Client: The target is a recombinase from Eubacteriales.

Target sequence: MSESIKAWAYSRIDAPEDSHGSLKHQDQQLCEYAEKMGFEVVGHSQDLAAAYSLDRPGLKALTDAVMEGKINSLLVMDSFRISLDLKKTAAYGAFLQSFGVRTYSPDQGMLAELSTLEETMKTGNNIQQTSE

Starting minibinder: DDRVAVVVTIRYNSDPNKPGKLTRYRFTFDRKTGKLTRELLGSEDIPNVSANSFEFVAEYEEV

Backbone model:
């Protein structure tokens, strides 16, 4: 028997809920996806915070759950819920992957350890490239 | 080269009456193989500097 999928639902907006779909709406979509897929949602957290910093309480709660071994799945609407800074998203993705946490979104299914070092490599190559 | 490395520092103190935590990992991704490796660099208690603080810092290395 495969191990059960224990999921954390994480939502983030950078403005009050009225303009981008509420935190409640995101969380509802994530829970509906989890029910469809047979995932057990064991925790939720949310942030009203800018996208570029990872220093926020909802993300802290998620990080604690990962490090404590409570979850093996993260549900987000897309990778930009983690950060708009691709390097930070990739680093967080590597952290998740190394603890066996897979990331999913309702529209895309499994986000391939997404926001991974692969995406950082595309951006980093542009930054580290120099004229010869 | 074909590798990307990032050092991640996770620092937090959720209780002003308890030590904070600082944990550091190095993640290395090899573009040719798609392999990700994790190396624990250290984990330690830190002084109680600020209640409810949290940091996740990523510092990319040239490999």
């Amino acid at each position: 028997m495969s191990e059960s999928i224990k999921a954390w639902a994480y939502s983030r907006i950078d403005a009050p809920e009225d303009s981008h779909g509420s935190l409640k709406h995101q969380d509802q979509q994530l829970c509906e996806y989890a029910e469809k897929m047979g995932f057990e949602v064991v925790g939720h957290s949310q942030d009203l915070a800018a996208a570029y910093s990872l220093d926020r309480p909802g993300l802290k709660a998620l990080t604690d759950a990962v490090m404590e071994g409570k979850i093996n799945s993260l549900l987000v609407m897309d990778s930009f819920r983690i950060s708009l800074d691709l390097k930070k998203t990739a680093a967080y993705g590597a952290f998740l992957q190394s603890f066996g946490v897979r990331t999913y979104s309702p529209d895309q299914g499994m986000l391939a350890e997404l926001s991974t070092l692969e995406e950082t490599m595309k951006t980093g190559n542009n930054i580290q490239q120099t004229s010869e | 080269d074909d590798r990307v490395a990032v050092v991640v520092t996770i620092r937090y103190n959720s209780d002003p009456n308890k030590p904070g935590k600082l944990t550091r990992y190095r993640f290395t991704f090899d573009r040719k193989t798609g392999k990700l490796t994790r190396e624990l660099l250290g984990s330690e208690d830190i002084p109680n500097v600020s209640a409810n603080s949290f940091e996740f810092v990523a510092e990319y290395e040239e490999v």

Consultant: The structures and binding effects we discuss are plausible, but all are computed rather than measured.

Client: What happens when the binder takes V8G, F29L, R31Y and L36F in one step?

Consultant: Predicted affinity falls sharply, and the variant cannot be placed reliably. Originally, V8 grazes the target's A91, F29 lies against its L117, E118 and M121, R31 touches M121 and hydrogen-bonds to N125, and L36 meets A94 and Q97. Glycine may also loosen the first strand, but no single substitution can be blamed.

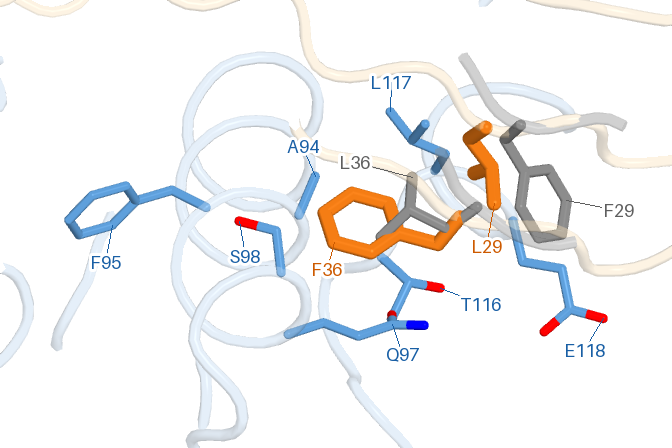
L36F and F29L laid onto the earlier pose near target A94, Q97, L117 and E118, with old side chains gray, new ones orange and target residues blue. In every panel, a dashed line is a polar contact in that particular model; the text goes by what most predictions agree on, which may be fewer bonds.

Client: And F54M on the starting design?

Consultant: It lowers predicted affinity and leaves the binding position uncertain. The binder's F54, on the fourth strand, rests against the target's L54, D55, K60 and T63. Methionine is also hydrophobic, but its flexible chain probably replaces a broad, rigid ring poorly.

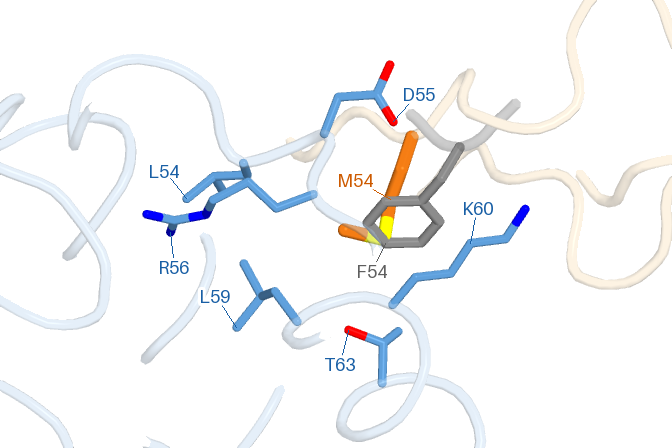
F54M beside target L54, D55, K60 and T63.

Client: How do D2L and Y60N fare together?

Consultant: Predicted affinity drops steeply, with no dependable pose. D2 only brushes the target's M121, whereas the binder's Y60 contacts the target's K87, L117 and T120 and hydrogen-bonds to the backbone of K87 and A91. Short, polar asparagine seems the likelier cause, though the pair is not separated.

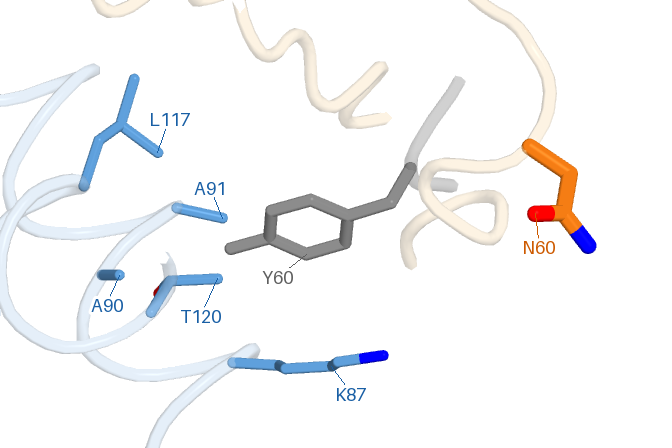
Y60N laid onto the earlier pose near target K87, A91, L117 and T120.

Client: What about Y60W?

Consultant: Predicted affinity is about unchanged, so the starting design remains the running best. Tryptophan gives up the hydrogen bonds and meets the target's K87, A90, A91 and M121, while the binder's R31 slips off M121. A larger ring apparently compensates for the missing hydroxyl.

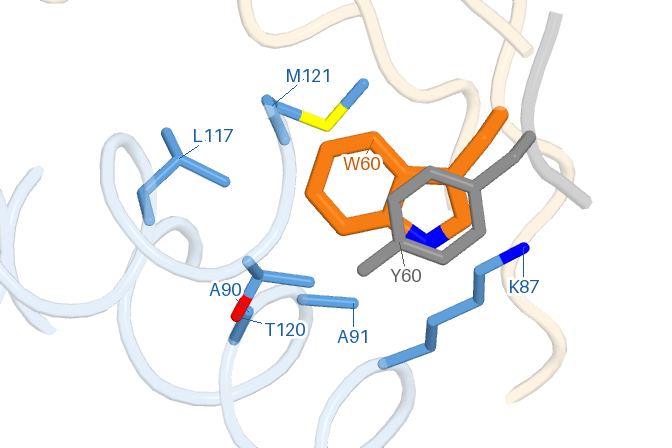
Y60W among target K87, A90, A91 and M121.

Client: What does F27Y do?

Consultant: It brings a large fall in predicted affinity, and no trustworthy pose emerges. F27, on the binder's second strand, sits against the target's helical A94, F95 and S98. Tyrosine adds only a hydroxyl, which suggests this spot lacks room or a partner for that polar group.

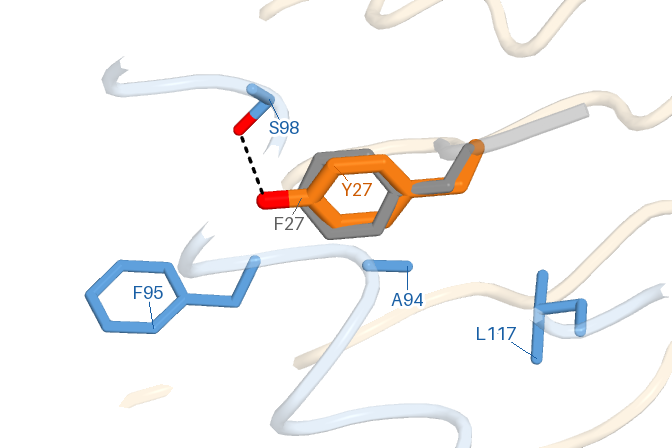
F27Y beside target A94, F95 and S98.

Client: Suppose the step is S14H with R31L?

Consultant: Predicted affinity holds roughly level, and neither is kept. The binder's S14 skims the target's K60, while histidine finds no lasting contact. Leucine at 31 trades the target's M121 and the N125 hydrogen bond for K122, and the binder's Y60 picks up M121. That hydrogen bond looks dispensable.

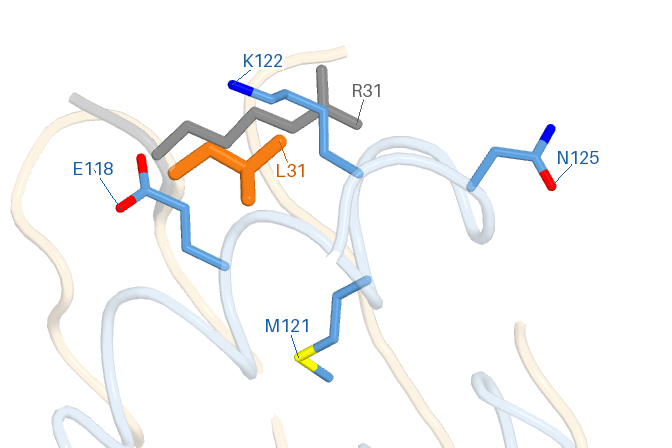
R31L near target M121, K122 and N125.

Client: And V4L alone?

Consultant: There is no real change in predicted affinity, so valine stays. On the first strand, valine touches the target's M121, and leucine reaches L117 and T120 as well. The extra contact brings no clear benefit here.

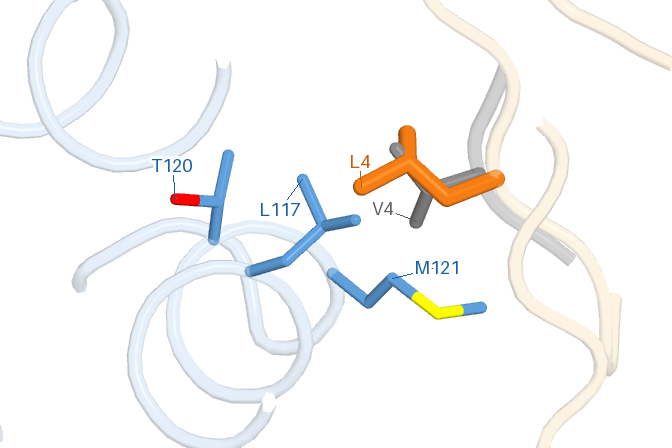
V4L beside target L117, T120 and M121.

Client: What comes of S14D?

Consultant: Predicted affinity rises, making this the running best. Where serine hardly reaches the target's K60, aspartate forms a salt bridge with it, apparently outweighing repulsion from the target's nearby D64. The binder's I10, Y25 and F54 also gain contacts with the target's T63, M67 and L59, respectively.

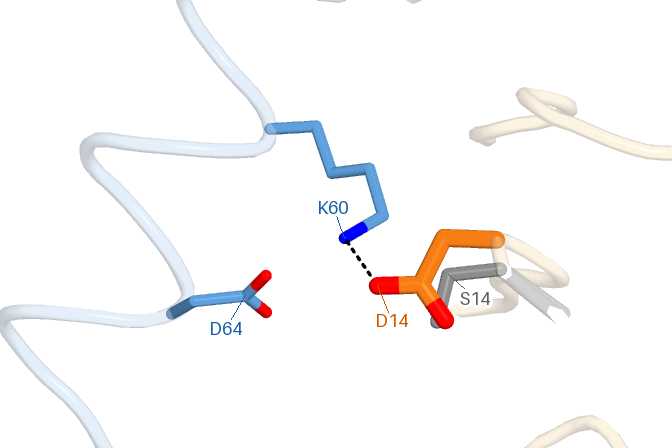
S14D with target K60 and D64.

Client: With D14 in place, how does L36I do?

Consultant: Predicted affinity falls. Leucine, on the third strand, now covers the target's A94, Q97 and S98; isoleucine loses S98, although the binder's F54 gains contact with the target's L54. Branching closer to the backbone probably fits this helix face less well.

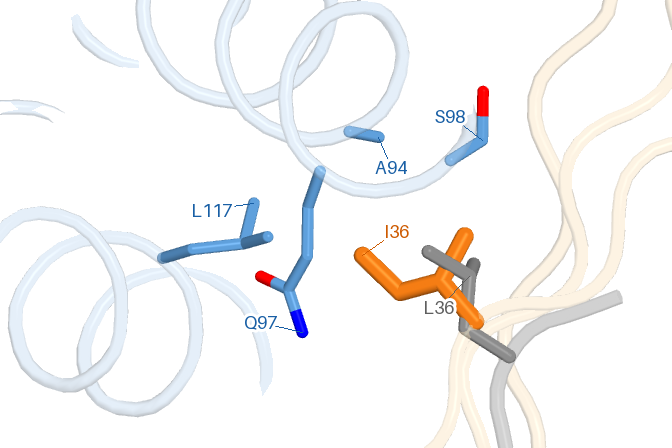
L36I against target A94, Q97 and S98.

Client: What is the effect of F56Y?

Consultant: A steep fall in predicted affinity, without a credible pose. The binder's F56, on the fourth strand, nestles among the target's L54, Y92 and F95, and makes a backbone hydrogen bond to D55. Burying a hydroxyl among those hydrophobic side chains is probably costly.

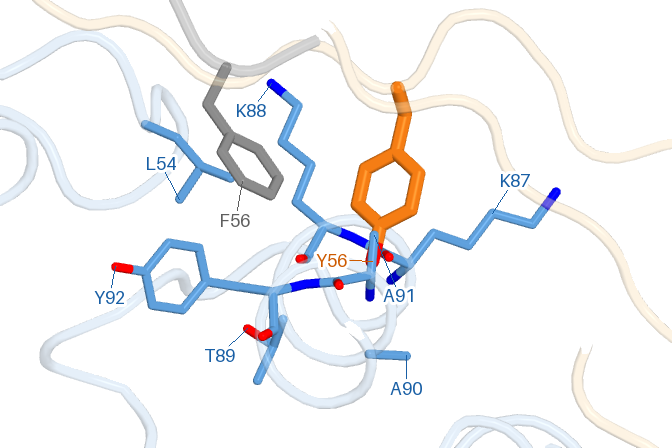
F56Y laid onto the earlier pose near target L54, A91 and Y92.

Client: And F27Y, now on the design carrying D14?

Consultant: Again predicted affinity falls heavily and the pose is unresolved. Phenylalanine has the same target neighbors as before, A94, F95 and S98, and the salt bridge elsewhere does not rescue tyrosine.

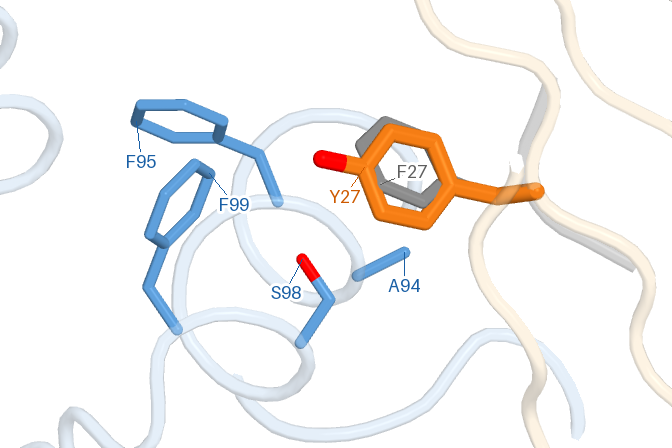
F27Y laid onto the earlier pose near target A94, F95, S98 and F99.

Client: What if F27Y comes with F29P, S53Q and F56L?

Consultant: Predicted affinity plunges, leaving no reliable placement. S53 has no stable target contact to lose, but the other substitutions disturb rings lying against the target's F95, L117 and L54, and proline can disrupt a strand. F27Y does comparable harm alone, so this says little about its companions.

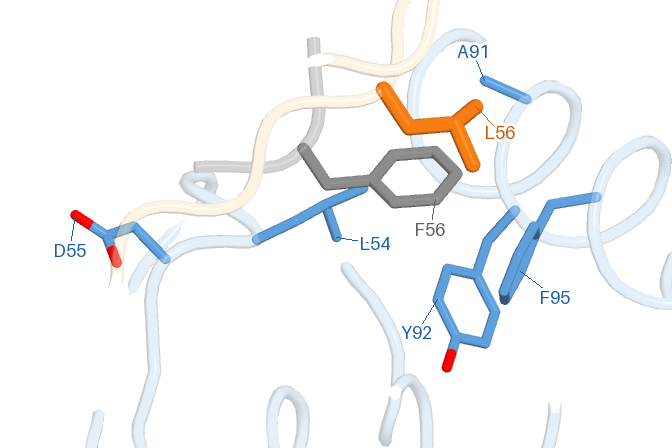
F56L near target L54, Y92 and F95.

Client: How about Y12R with F27L?

Consultant: Predicted affinity rises, and both join the running best. The binder's residue 12 leaves the target's K60 to form a salt bridge with D64 and lean on M67. Leucine at 27 keeps the target's A94 and F95 but loses S98, so a ring seems unnecessary there. The binder's I10 also loses the target's T63, and D14 sits less snugly against K60. The new charge pair is a plausible source of the gain, but neither substitution is isolated.

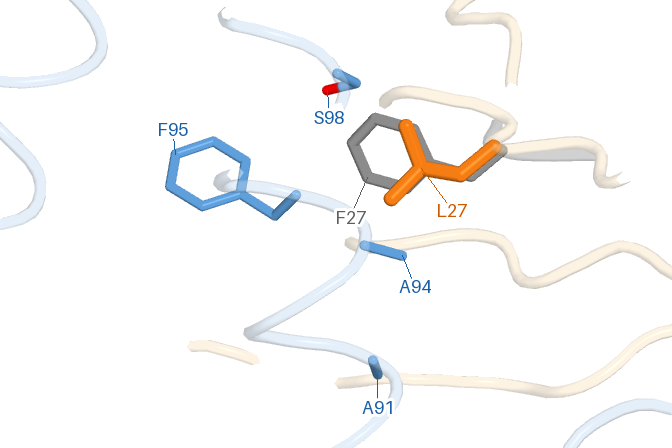
F27L beside target A91, A94, F95 and S98.

Client: What follows from L27Q, F29Y, F54I and Y60R?

Consultant: Predicted affinity goes down, and the binder shifts. Its Q27 hydrogen-bonds to the target's S98 and A94 backbone but leaves F95. Y29 only skims the target's L117 and E118, where phenylalanine covered L114, E118 and M121. I54 loses the target's L54 and L59, and R60 gives up the backbone hydrogen bonds to K87 and A91. The new polar bonds, and new contacts from the binder's V6 and V8, seemingly cannot repay these combined losses.

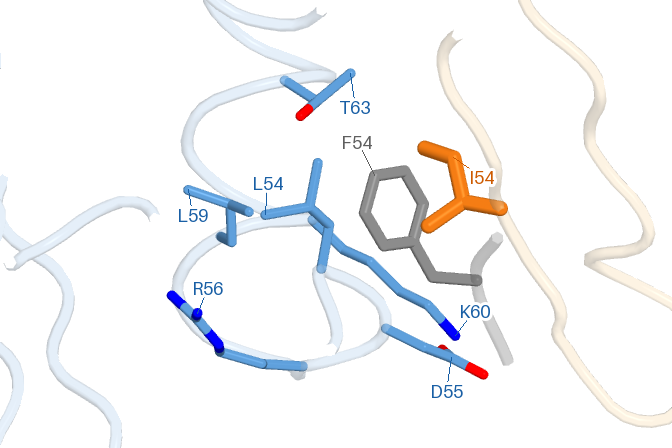
F54I near target L54, L59, K60 and T63.

Client: And D1S, V4L, V6I and N13K?

Consultant: This step raises predicted affinity, and all four enter the running best. The binder's L4 extends from the target's M121 to L117 and Q128, I6 settles against A91 and L117 where valine made only glancing contacts, and R31 regains M121. S1 and K13 merely graze the target's M121 and K60. Fuller hydrophobic coverage may explain the gain, but V4L alone was neutral earlier, and the credit cannot be assigned.

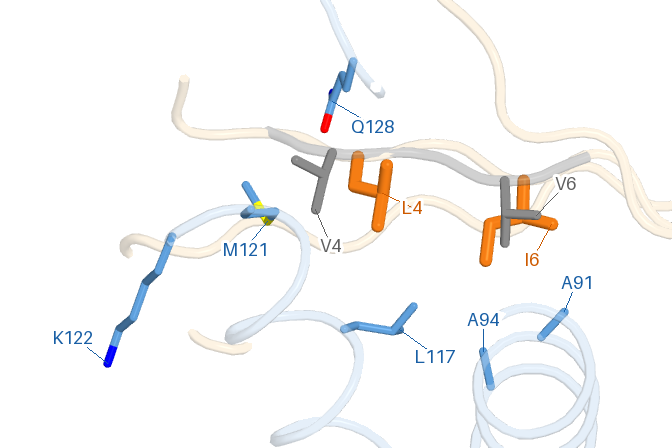
V4L and V6I near target A91, L117, M121 and Q128.

Client: What about S1A, L4R, A5I and F29I?

Consultant: Predicted affinity falls, and the pose moves. Arginine at 4 abandons the target's L117, M121 and Q128 and scarcely reaches E118. Isoleucine at 29 loses the ring's hold on the target's L114, E118 and M121, and the binder's R31 also leaves M121. Neither A1 nor I5 makes a lasting contact. Uncovering the M121 patch is the likely cost, though the substitutions are not separated.

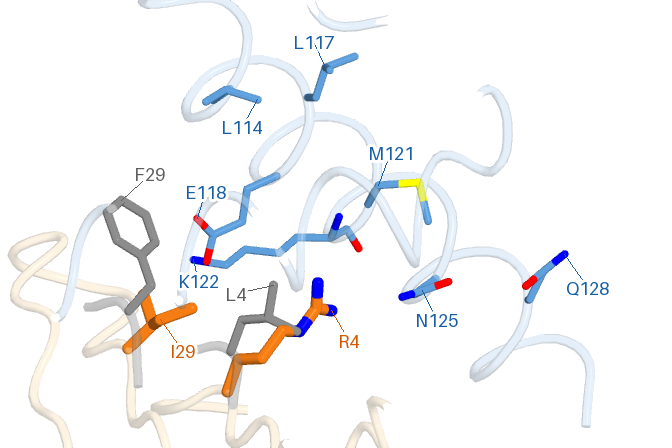
L4R and F29I near target L114, L117, E118 and M121.

Client: Which design is best overall?

Consultant: The one carrying D1S, V4L, V6I, Y12R, N13K, S14D and F27L. Its predicted affinity is far above the start's, and its interface is modelled with confidence.

Final sequence: SDRLAIVVTIRRKDDPNKPGKLTRYRLTFDRKTGKLTRELLGSEDIPNVSANSFEFVAEYEEV

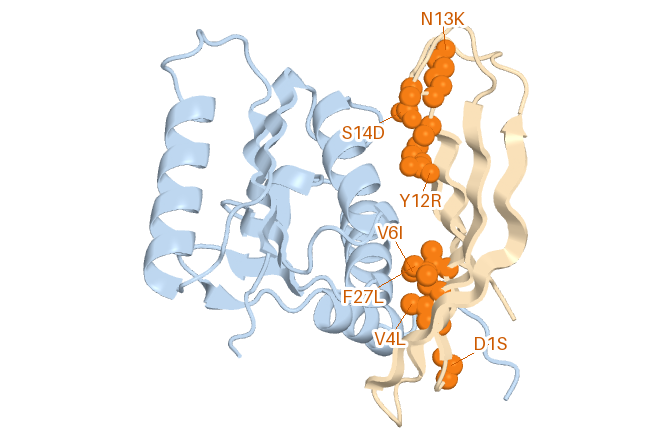
The whole final complex, with the target pale blue, the binder pale orange and side chains that differ from the start as orange spheres.

Client: So what does this target want from a binder?

Consultant: The predictions favor a hydrophobic sheet laid across its helices. Around the target's F95, that means phenylalanine at binder position 56 and leucine or phenylalanine at 27, with leucine at 36 along A94 to S98. The binder's F54 suits the target's L54 to T63 region, and tyrosine or tryptophan at 60 suits K87 and A91. The binder's L4, I6 and F29 cover the patch around the target's L117 and M121, though evidence for them comes mostly from grouped substitutions. The binder's I10, T23, Y25 and R38, never varied, line the target's M67, S98 and F99.

At the edge, the predictions favor complementary charges: binder D14 for the target's K60 and, less certainly, R12 for its D64. They disfavor tyrosine at binder positions 27 and 56, methionine at 54 and isoleucine at 36. Every variant replacing F29, or putting a nonaromatic residue at 60, also loses predicted affinity, though always alongside other substitutions.